# Designing a minibinder against ribonuclease VapC

A negatively charged glutamate sat among the leucines and isoleucine of a helix in the target, ribonuclease VapC from Methylobacterium. An 85-residue minibinder faced this helix and the nearby loops.

Target sequence: MIVVDTSAFVAILAEEPEATIFSELLSLAGRRVMSAGTYLECAIVAAGRFGGGVDLDRWLERRSIEVLPVDHALARRAADAFARYGKGRHPAALNFGDCFAYALATALDAPLLFKGEDFARTDVARAGP

Starting binder: MKVAKGTKEDVEKMIELGKELIKNGLVKEENLRVLFTKHHKALLIRRFDPKYKDEIKEKFEKLEKEINAGVWIAEKAGLAVILIN

The two are predicted to dock like this:
């Protein structure tokens, strides 16, 4: 099982150097998930950065990425993640959206697929490069 | 962390490790992929048996010291990656 962060979505969509490796890791995973909080962040990024030319639901369906609800327990876990690793509190500097990805990955005891330095400074398990 | 640019010898050593893992029964052939992209050369492993976790990790860490490669192991997912720029 792999949990997908917004940074991995962006890397694939923008055809960044990691795009093919990230796509292959997703295809090799037994299960692929993201939180509904991460879904919202992906939708905002797609609209703002990619001009609304991305059908996010179809993009996720084609890759068999499940969107999981944010219930109260997950929201509490995300709040704890911000208290521990949040911007202004820790060098990892997790933002609002990052906390949902972290919370889901740690709740499922599953690796997170991400790009960049922020999550690398947390205790989250990393799925790849 | 950046992965430094690898050499042809580095890629050959990565591929030889892949062959060794299959030959020694640590990874099934169907669960190992070698991938050449525009930007990277990679060895990808899925569904390695947890009982071989420590041996696979040791071999990957040894190779990481010998070549210019990045190594990532998601032990609970049974996933591992070697990446050469």
């Amino acid at each position: 099982m792999i949990v997908v962060d917004t940074s991995a979505f962006v890397a694939i969509l923008a055809e960044e150097p990691e795009a093919t490796i990230f796509s292959e890791l997703l295809s090799l995973a037994g299960r692929r998930v993201m939180s509904a909080g991460t879904y919202l962040e992906c939708a905002i990024v797609a609209a703002g950065r990619f001009g609304g030319g991305v059908d996010l639901d179809r993009w996720l369906e084609r890759r068999s990425i499940e969107v999981l609800p944010v219930d109260h327990a997950l929201a509490r876990r995300a709040a704890d993640a911000f208290a521990r690793y949040g911007k202004g509190r820790h060098p990892a500097a997790l933002n609002f959206g990052d906390c949902f990805a972290y919370a889901l990955a740690t709740a499922l005891d599953a690796p997170l697929l991400f790009k960049g330095e922020d999550f690398a400074r947390t205790d989250v398990a990393r799925a790849g490069p | 962390m950046k992965v430094a640019k690898g050499t042809k010898e580095d890629v050959e050593k990565m591929i030889e490790l892949g062959k060794e893992l299959i030959k020694n029964g640590l990874v099934k052939e169907e669960n190992l992929r070698v991938l050449f992209t525009k930007h990277h050369k990679a060895l990808l492993i899925r569904r390695f048996d947890p009982k071989y976790k420590d041996e696979i990790k040791e071999k990957f860490e040894k190779l990481e010291k010998e070549i210019n490669a990045g190594v990532w192991i998601a032990e609970k997912a049974g996933l591992a990656v070697i990446l050469i720029n």

All structures and binding outcomes here were computed, not measured. Each mutant was made from, and compared with, the parent sequence, meaning the best design up to that point. Replacements always refer to the binder.

## 1. T37L+L44E+A77V

Binder Thr37 touched target Thr20, binder Leu44 met target Glu24 and Leu28, and binder Ala77 met target Pro111. The prediction, in brief, was much worse. No reliable complex emerged. Glu44 may have repelled Glu24, but the replacements were not tested separately.

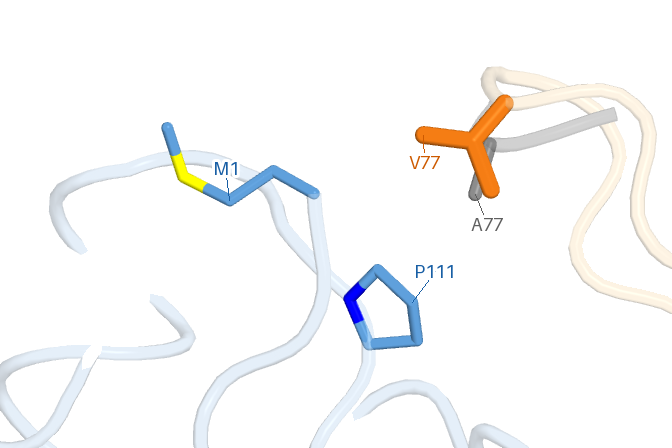
A77V is overlaid on the parent's pose near target Met1 and Pro111, with the old side chain gray, the new one orange and target residues blue. Each close-up shows one of several predicted models, with close polar atoms joined by dashes; the description keeps to bonds found in a majority of the models.

## 2. L35S

Leu35, on the binder's first strand, lay against target Glu24. Modeling suggested that L35S cost much of the affinity. The mutant found no dependable placement, probably because serine was too small and polar to cover the glutamate's hydrocarbon stem.

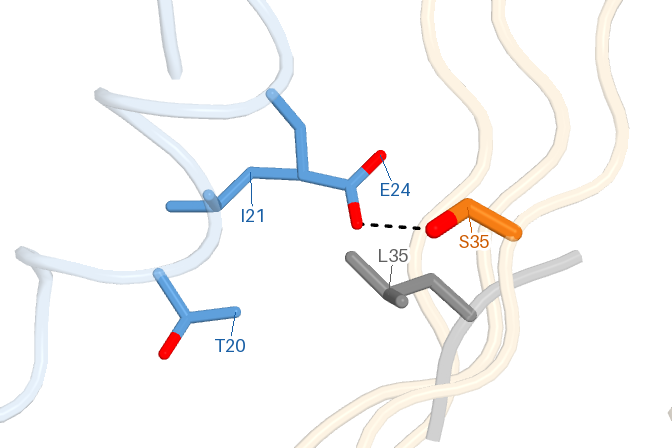
L35S is shown with target Thr20, Ile21 and Glu24.

## 3. A42L

Ala42, on the binder's second strand, only grazed target Ile21. The A42L mutant looked like a far worse binder in the model. Its position on the target became uncertain, suggesting that there was no room for leucine.

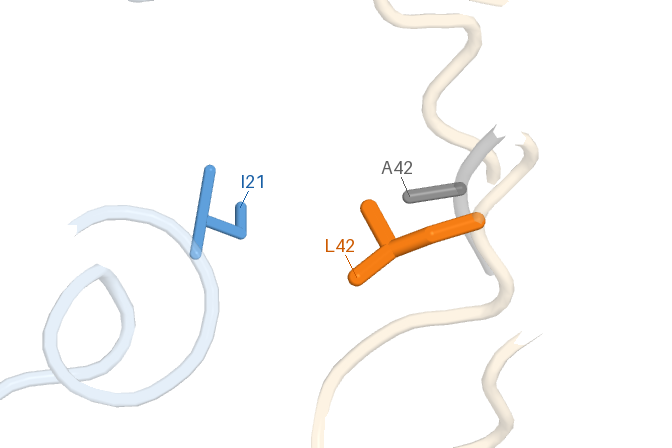
A42L is shown beside target Ile21.

## 4. R46P+V81A+L83H

Binder Arg46 touched target Leu28, while binder Val81 met target Leu25 and binder Leu83 met target Ile21 and Pro129. These replacements were expected to make binding much weaker. No convincing complex formed. Proline could have disrupted the second strand, and the other changes reduced the fourth strand's nonpolar surface.

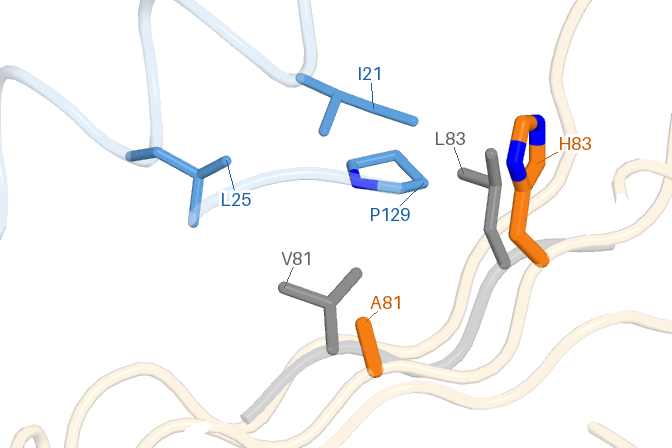
L83H and V81A are shown with target Ile21, Leu25 and Pro129.

## 5. L79D

Leu79, on the binder's fourth strand, rested against target Ile2. In a word, the forecast for L79D was worse. The binder could not be placed reliably, plausibly because burying a charge against nonpolar residues is costly.

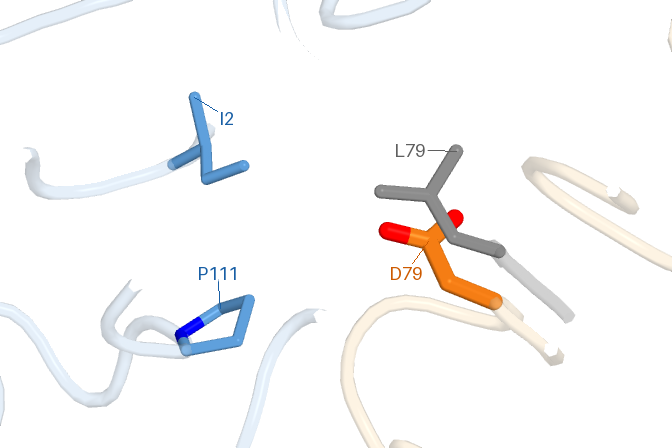
L79D is shown with target Ile2 and Pro111.

## 6. W72F

Trp72, on the binder's third strand, covered target Arg126, Gly128 and Pro129. Upon W72F, the modeled binder lost affinity. Its placement became doubtful. Phenylalanine has a smaller ring and no hydrogen-bond donor, so it probably fitted this loop less well.

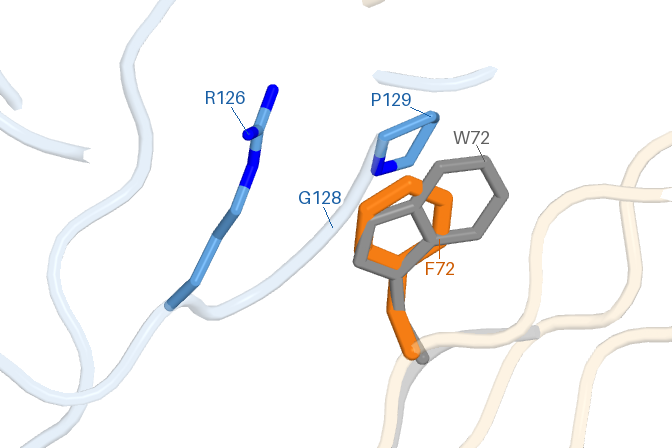
W72F is shown with target Arg126, Gly128 and Pro129.

## 7. R46H

Arg46, on the binder's second strand, leaned against target Leu28. The R46H mutant looked like a far better binder in the prediction and became the parent sequence. His46 kept that contact and hydrogen-bonded to Leu28's backbone. Binder Leu79 also reached target Ala127, while binder Leu44 left Leu28. A more compact side chain may have suited the end of the helix.

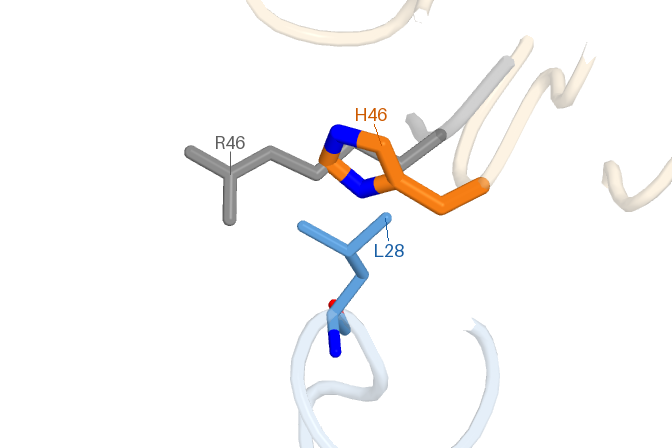
R46H is shown beside target Leu28.

## 8. R33L+A74R+K76R

Binder Arg33 touched target Leu28 and formed a salt bridge with target Glu24. Binder Ala74 met target Pro111, and binder Lys76 paired with target Asp109. The replacements were predicted to weaken binding greatly. No trustworthy arrangement remained. Losing the Glu24 bridge or crowding position 74 could have been responsible.

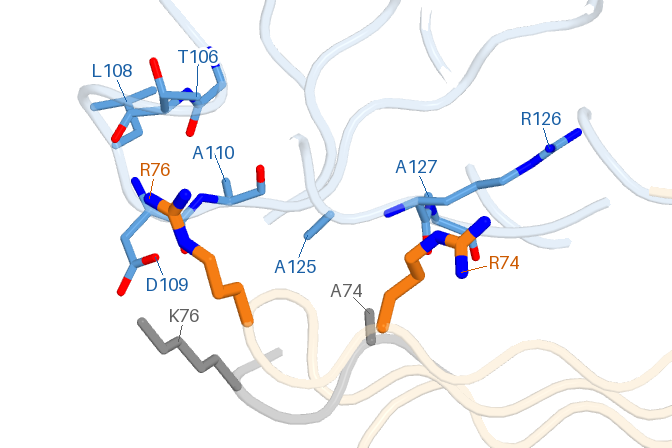
A74R and K76R are overlaid on the parent's pose near target residues including Asp109, Arg126 and Ala127.

## 9. H46L+A74P

Binder His46 was hydrogen-bonded to target Leu28, and binder Ala74 touched target Pro111. The computed verdict was better, and both replacements entered the parent sequence. The binder settled differently, with Leu46 only brushing Leu28 and Pro74 meeting target Ala127. Binder Arg33 hydrogen-bonded to target Ser27, and binder His40 and Leu43 reached target Ile21. The new fit apparently outweighed the lost histidine bond, though neither replacement could be credited alone.

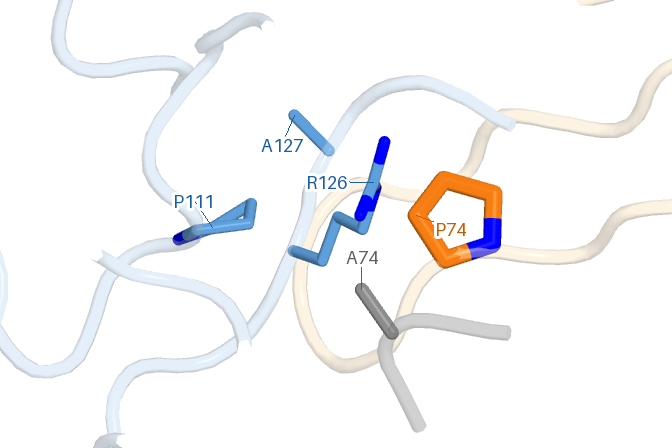
A74P is shown with target Pro111, Arg126 and Ala127.

## 10. P50E

Pro50, in a binder loop, had no lasting contact with the target. Modeling suggested that P50E sharply reduced affinity. Glu50 made no lasting contact either, yet the binder moved. Its Arg33 lost target Ser27 and Leu28, while its Lys41 reached target Pro17 and Ile21. The effect was presumably indirect, perhaps through a loosened loop.

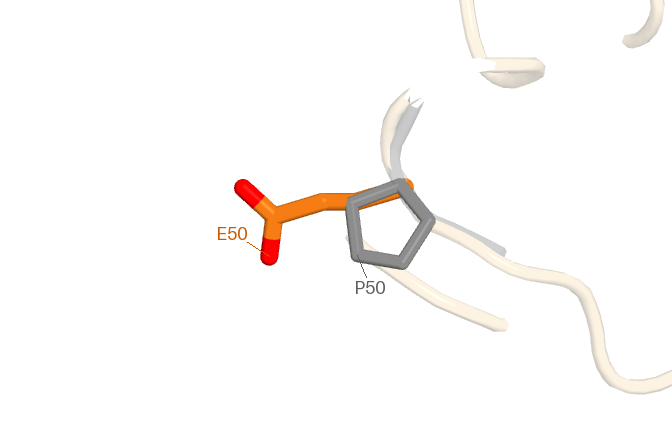
P50E is shown with the parent overlaid on the new pose and no target residue near enough to draw.

## 11. T37D+V71F+K76N

Binder Thr37 skimmed target Thr20, binder Val71 made no persistent contact, and binder Lys76 paired with target Asp109. In the model, this mutant looked about as good as the parent sequence, which was retained. Asp37 hydrogen-bonded to Thr20, Asn76 bonded to Asp109's side chain and backbone, and Phe71 stayed clear. The hydrogen bonds may have compensated for the lost salt bridge.

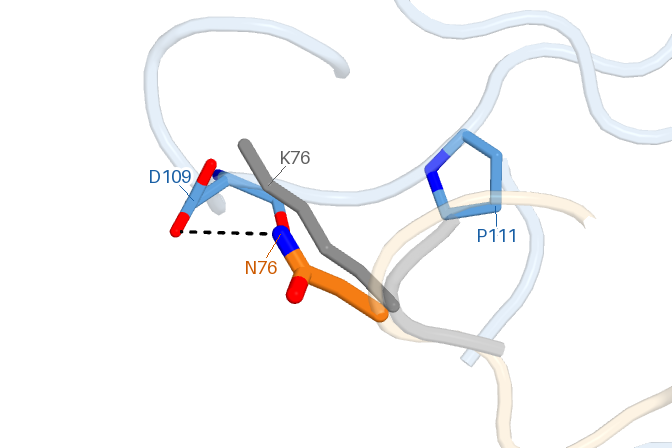
K76N is shown with target Asp109 and Pro111.

## 12. M1Y+K76G+A77M

Binder Met1, Lys76 and Ala77 met target Pro129, Asp109 and Pro111, respectively. These replacements were expected to make binding far weaker. Tyr1 kept its partner, but Gly76 lost Asp109. Met77 spread onto target Ile2 and Ala127, while binder Leu79 lost target Ile2 and Ala29. The missing polar link and crowding by methionine were both plausible causes.

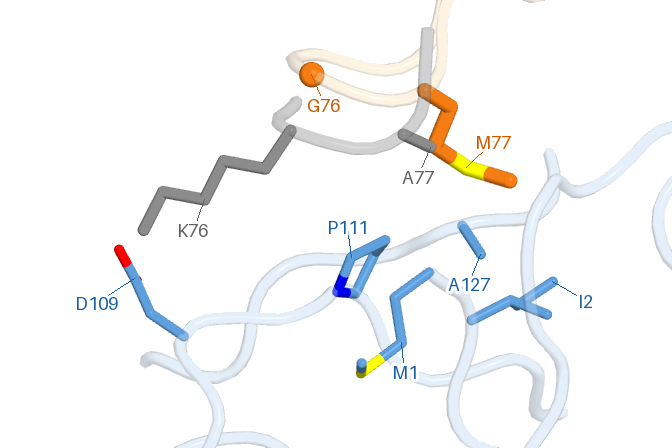
A77M and K76G are shown with target Met1, Ile2, Asp109, Pro111 and Ala127.

## 13. P74D+K76E+G78A

Binder Pro74 touched target Ala127, binder Lys76 paired with target Asp109, and binder Gly78 had no regular partner. The prediction came out worse. Asp74 lay against target Pro111, Glu76 sat near Asp109, and Ala78 added no contact. Binder Trp72 traded backbone hydrogen bonds with target Ala127 and Gly128 for one with Arg126. Repulsion between Glu76 and Asp109 probably contributed.

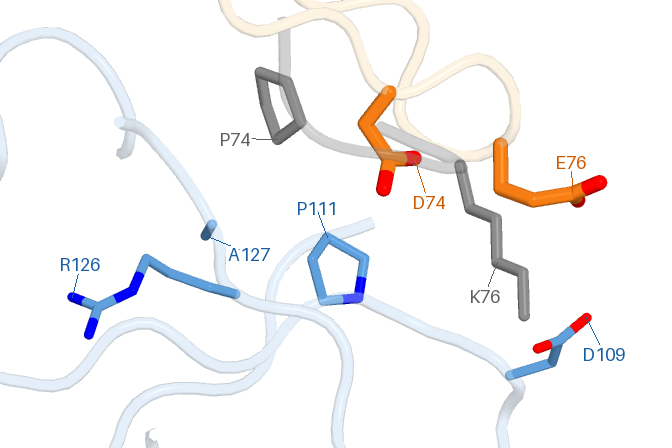
K76E and P74D are shown with target Asp109, Pro111, Arg126 and Ala127.

## 14. R33F+P74E

Binder Arg33 engaged target Glu24, Ser27 and Leu28, and binder Pro74 rested against target Ala127. Modeling indicated that the mutant lost affinity. Phe33 kept only Leu28, and Glu74 moved to target Pro111. Either the loss of arginine's polar bonds or an acid against a nonpolar ring could explain the decline.

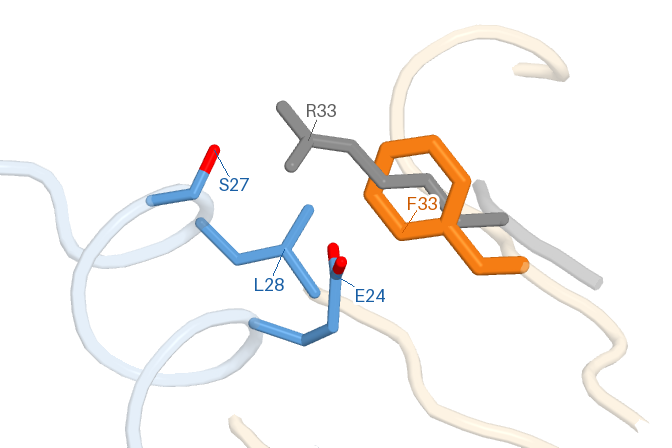
R33F is shown with target Glu24, Ser27 and Leu28.

## 15. N31S+L35Y+E75R

Binder Asn31 and Glu75 grazed target Leu28 and Pro111, respectively, while binder Leu35 lay against target Glu24. This mutant was predicted to be a much poorer binder. Ser31 lost contact, and Arg75 merely brushed target Asp109. Tyr35 still met Glu24, but binder Arg33 lost its bonds to target Glu24 and Ser27. The bulky ring may have displaced the arginine.

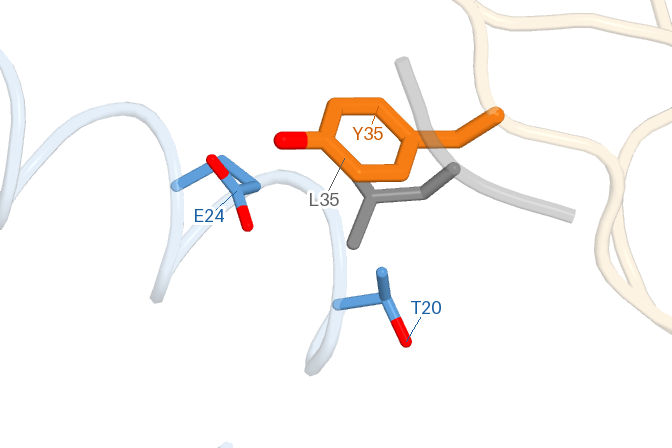
L35Y is shown with target Thr20 and Glu24.

## 16. V34I+Y52D+P74A

Binder Val34 and Tyr52 had no stable target contacts, and binder Pro74 touched target Ala127. Together, the replacements were expected to tighten binding, and all were kept. Ala74 retained Ala127, while Ile34 and Asp52 stayed off the target. Binder Ile45 and Val81 gained target Leu25, and Val81 also reached target Ile21, although binder Leu79 lost target Ile2. The sheet may have seated better, but the contacts did not reveal which replacement helped.

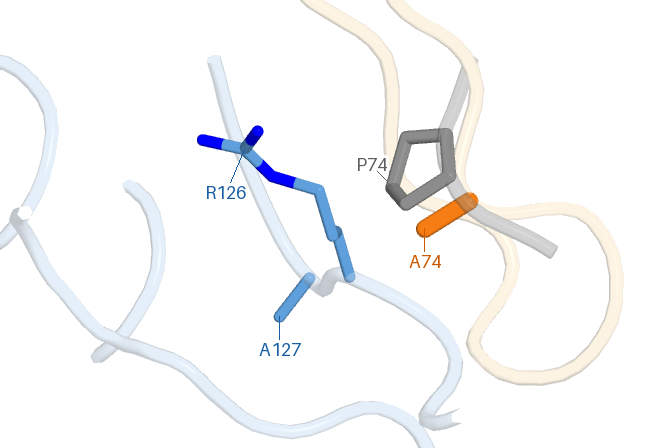
P74A is shown with target Arg126 and Ala127.

## The final design

Mutant 16 was the best overall, with a confidently modeled interface and far better predicted binding than the start. Its net replacements were V34I+R46L+Y52D.

Final binder: MKVAKGTKEDVEKMIELGKELIKNGLVKEENLRILFTKHHKALLILRFDPKDKDEIKEKFEKLEKEINAGVWIAEKAGLAVILIN

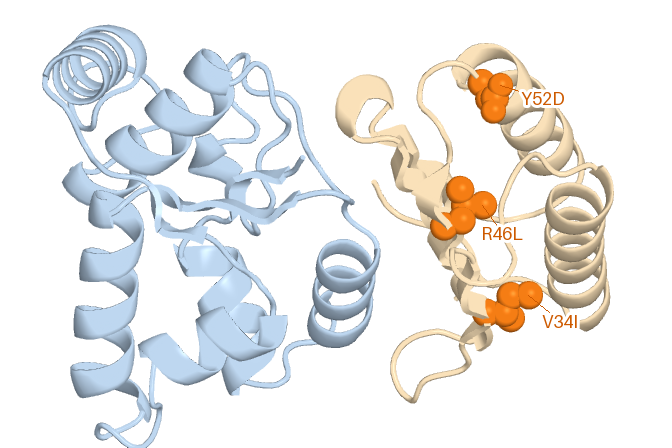
The final complex is shown with the target pale blue, the binder pale orange and side chains that differ from the start as orange spheres.

## What the predictions favored

The models favored a nonpolar sheet against target Ile21, Leu25 and Leu28, supplied by binder Leu43, Ile45, Leu79 and Val81. Target Glu24 was best served by binder Arg33 for its charge and Leu35 for its stem. Binder position 46 did better with histidine or leucine than with arginine, and binder Arg47 ultimately bonded to the backbone of target Leu28.

At the target's loops, the predictions favored binder Trp72 across target Arg126, Gly128 and Pro129, with small, uncharged residues at binder positions 74 and 77. Opposite target Asp109, binder position 76 suited lysine, and asparagine was tolerated in combination.

Single replacements argued against serine at binder position 35, leucine at 42, glutamate in place of Pro50, phenylalanine at 72 and aspartate at 79. Less directly, combined replacements argued against removing Arg33, tyrosine at 35, charge at 74, and glycine or an acid at 76.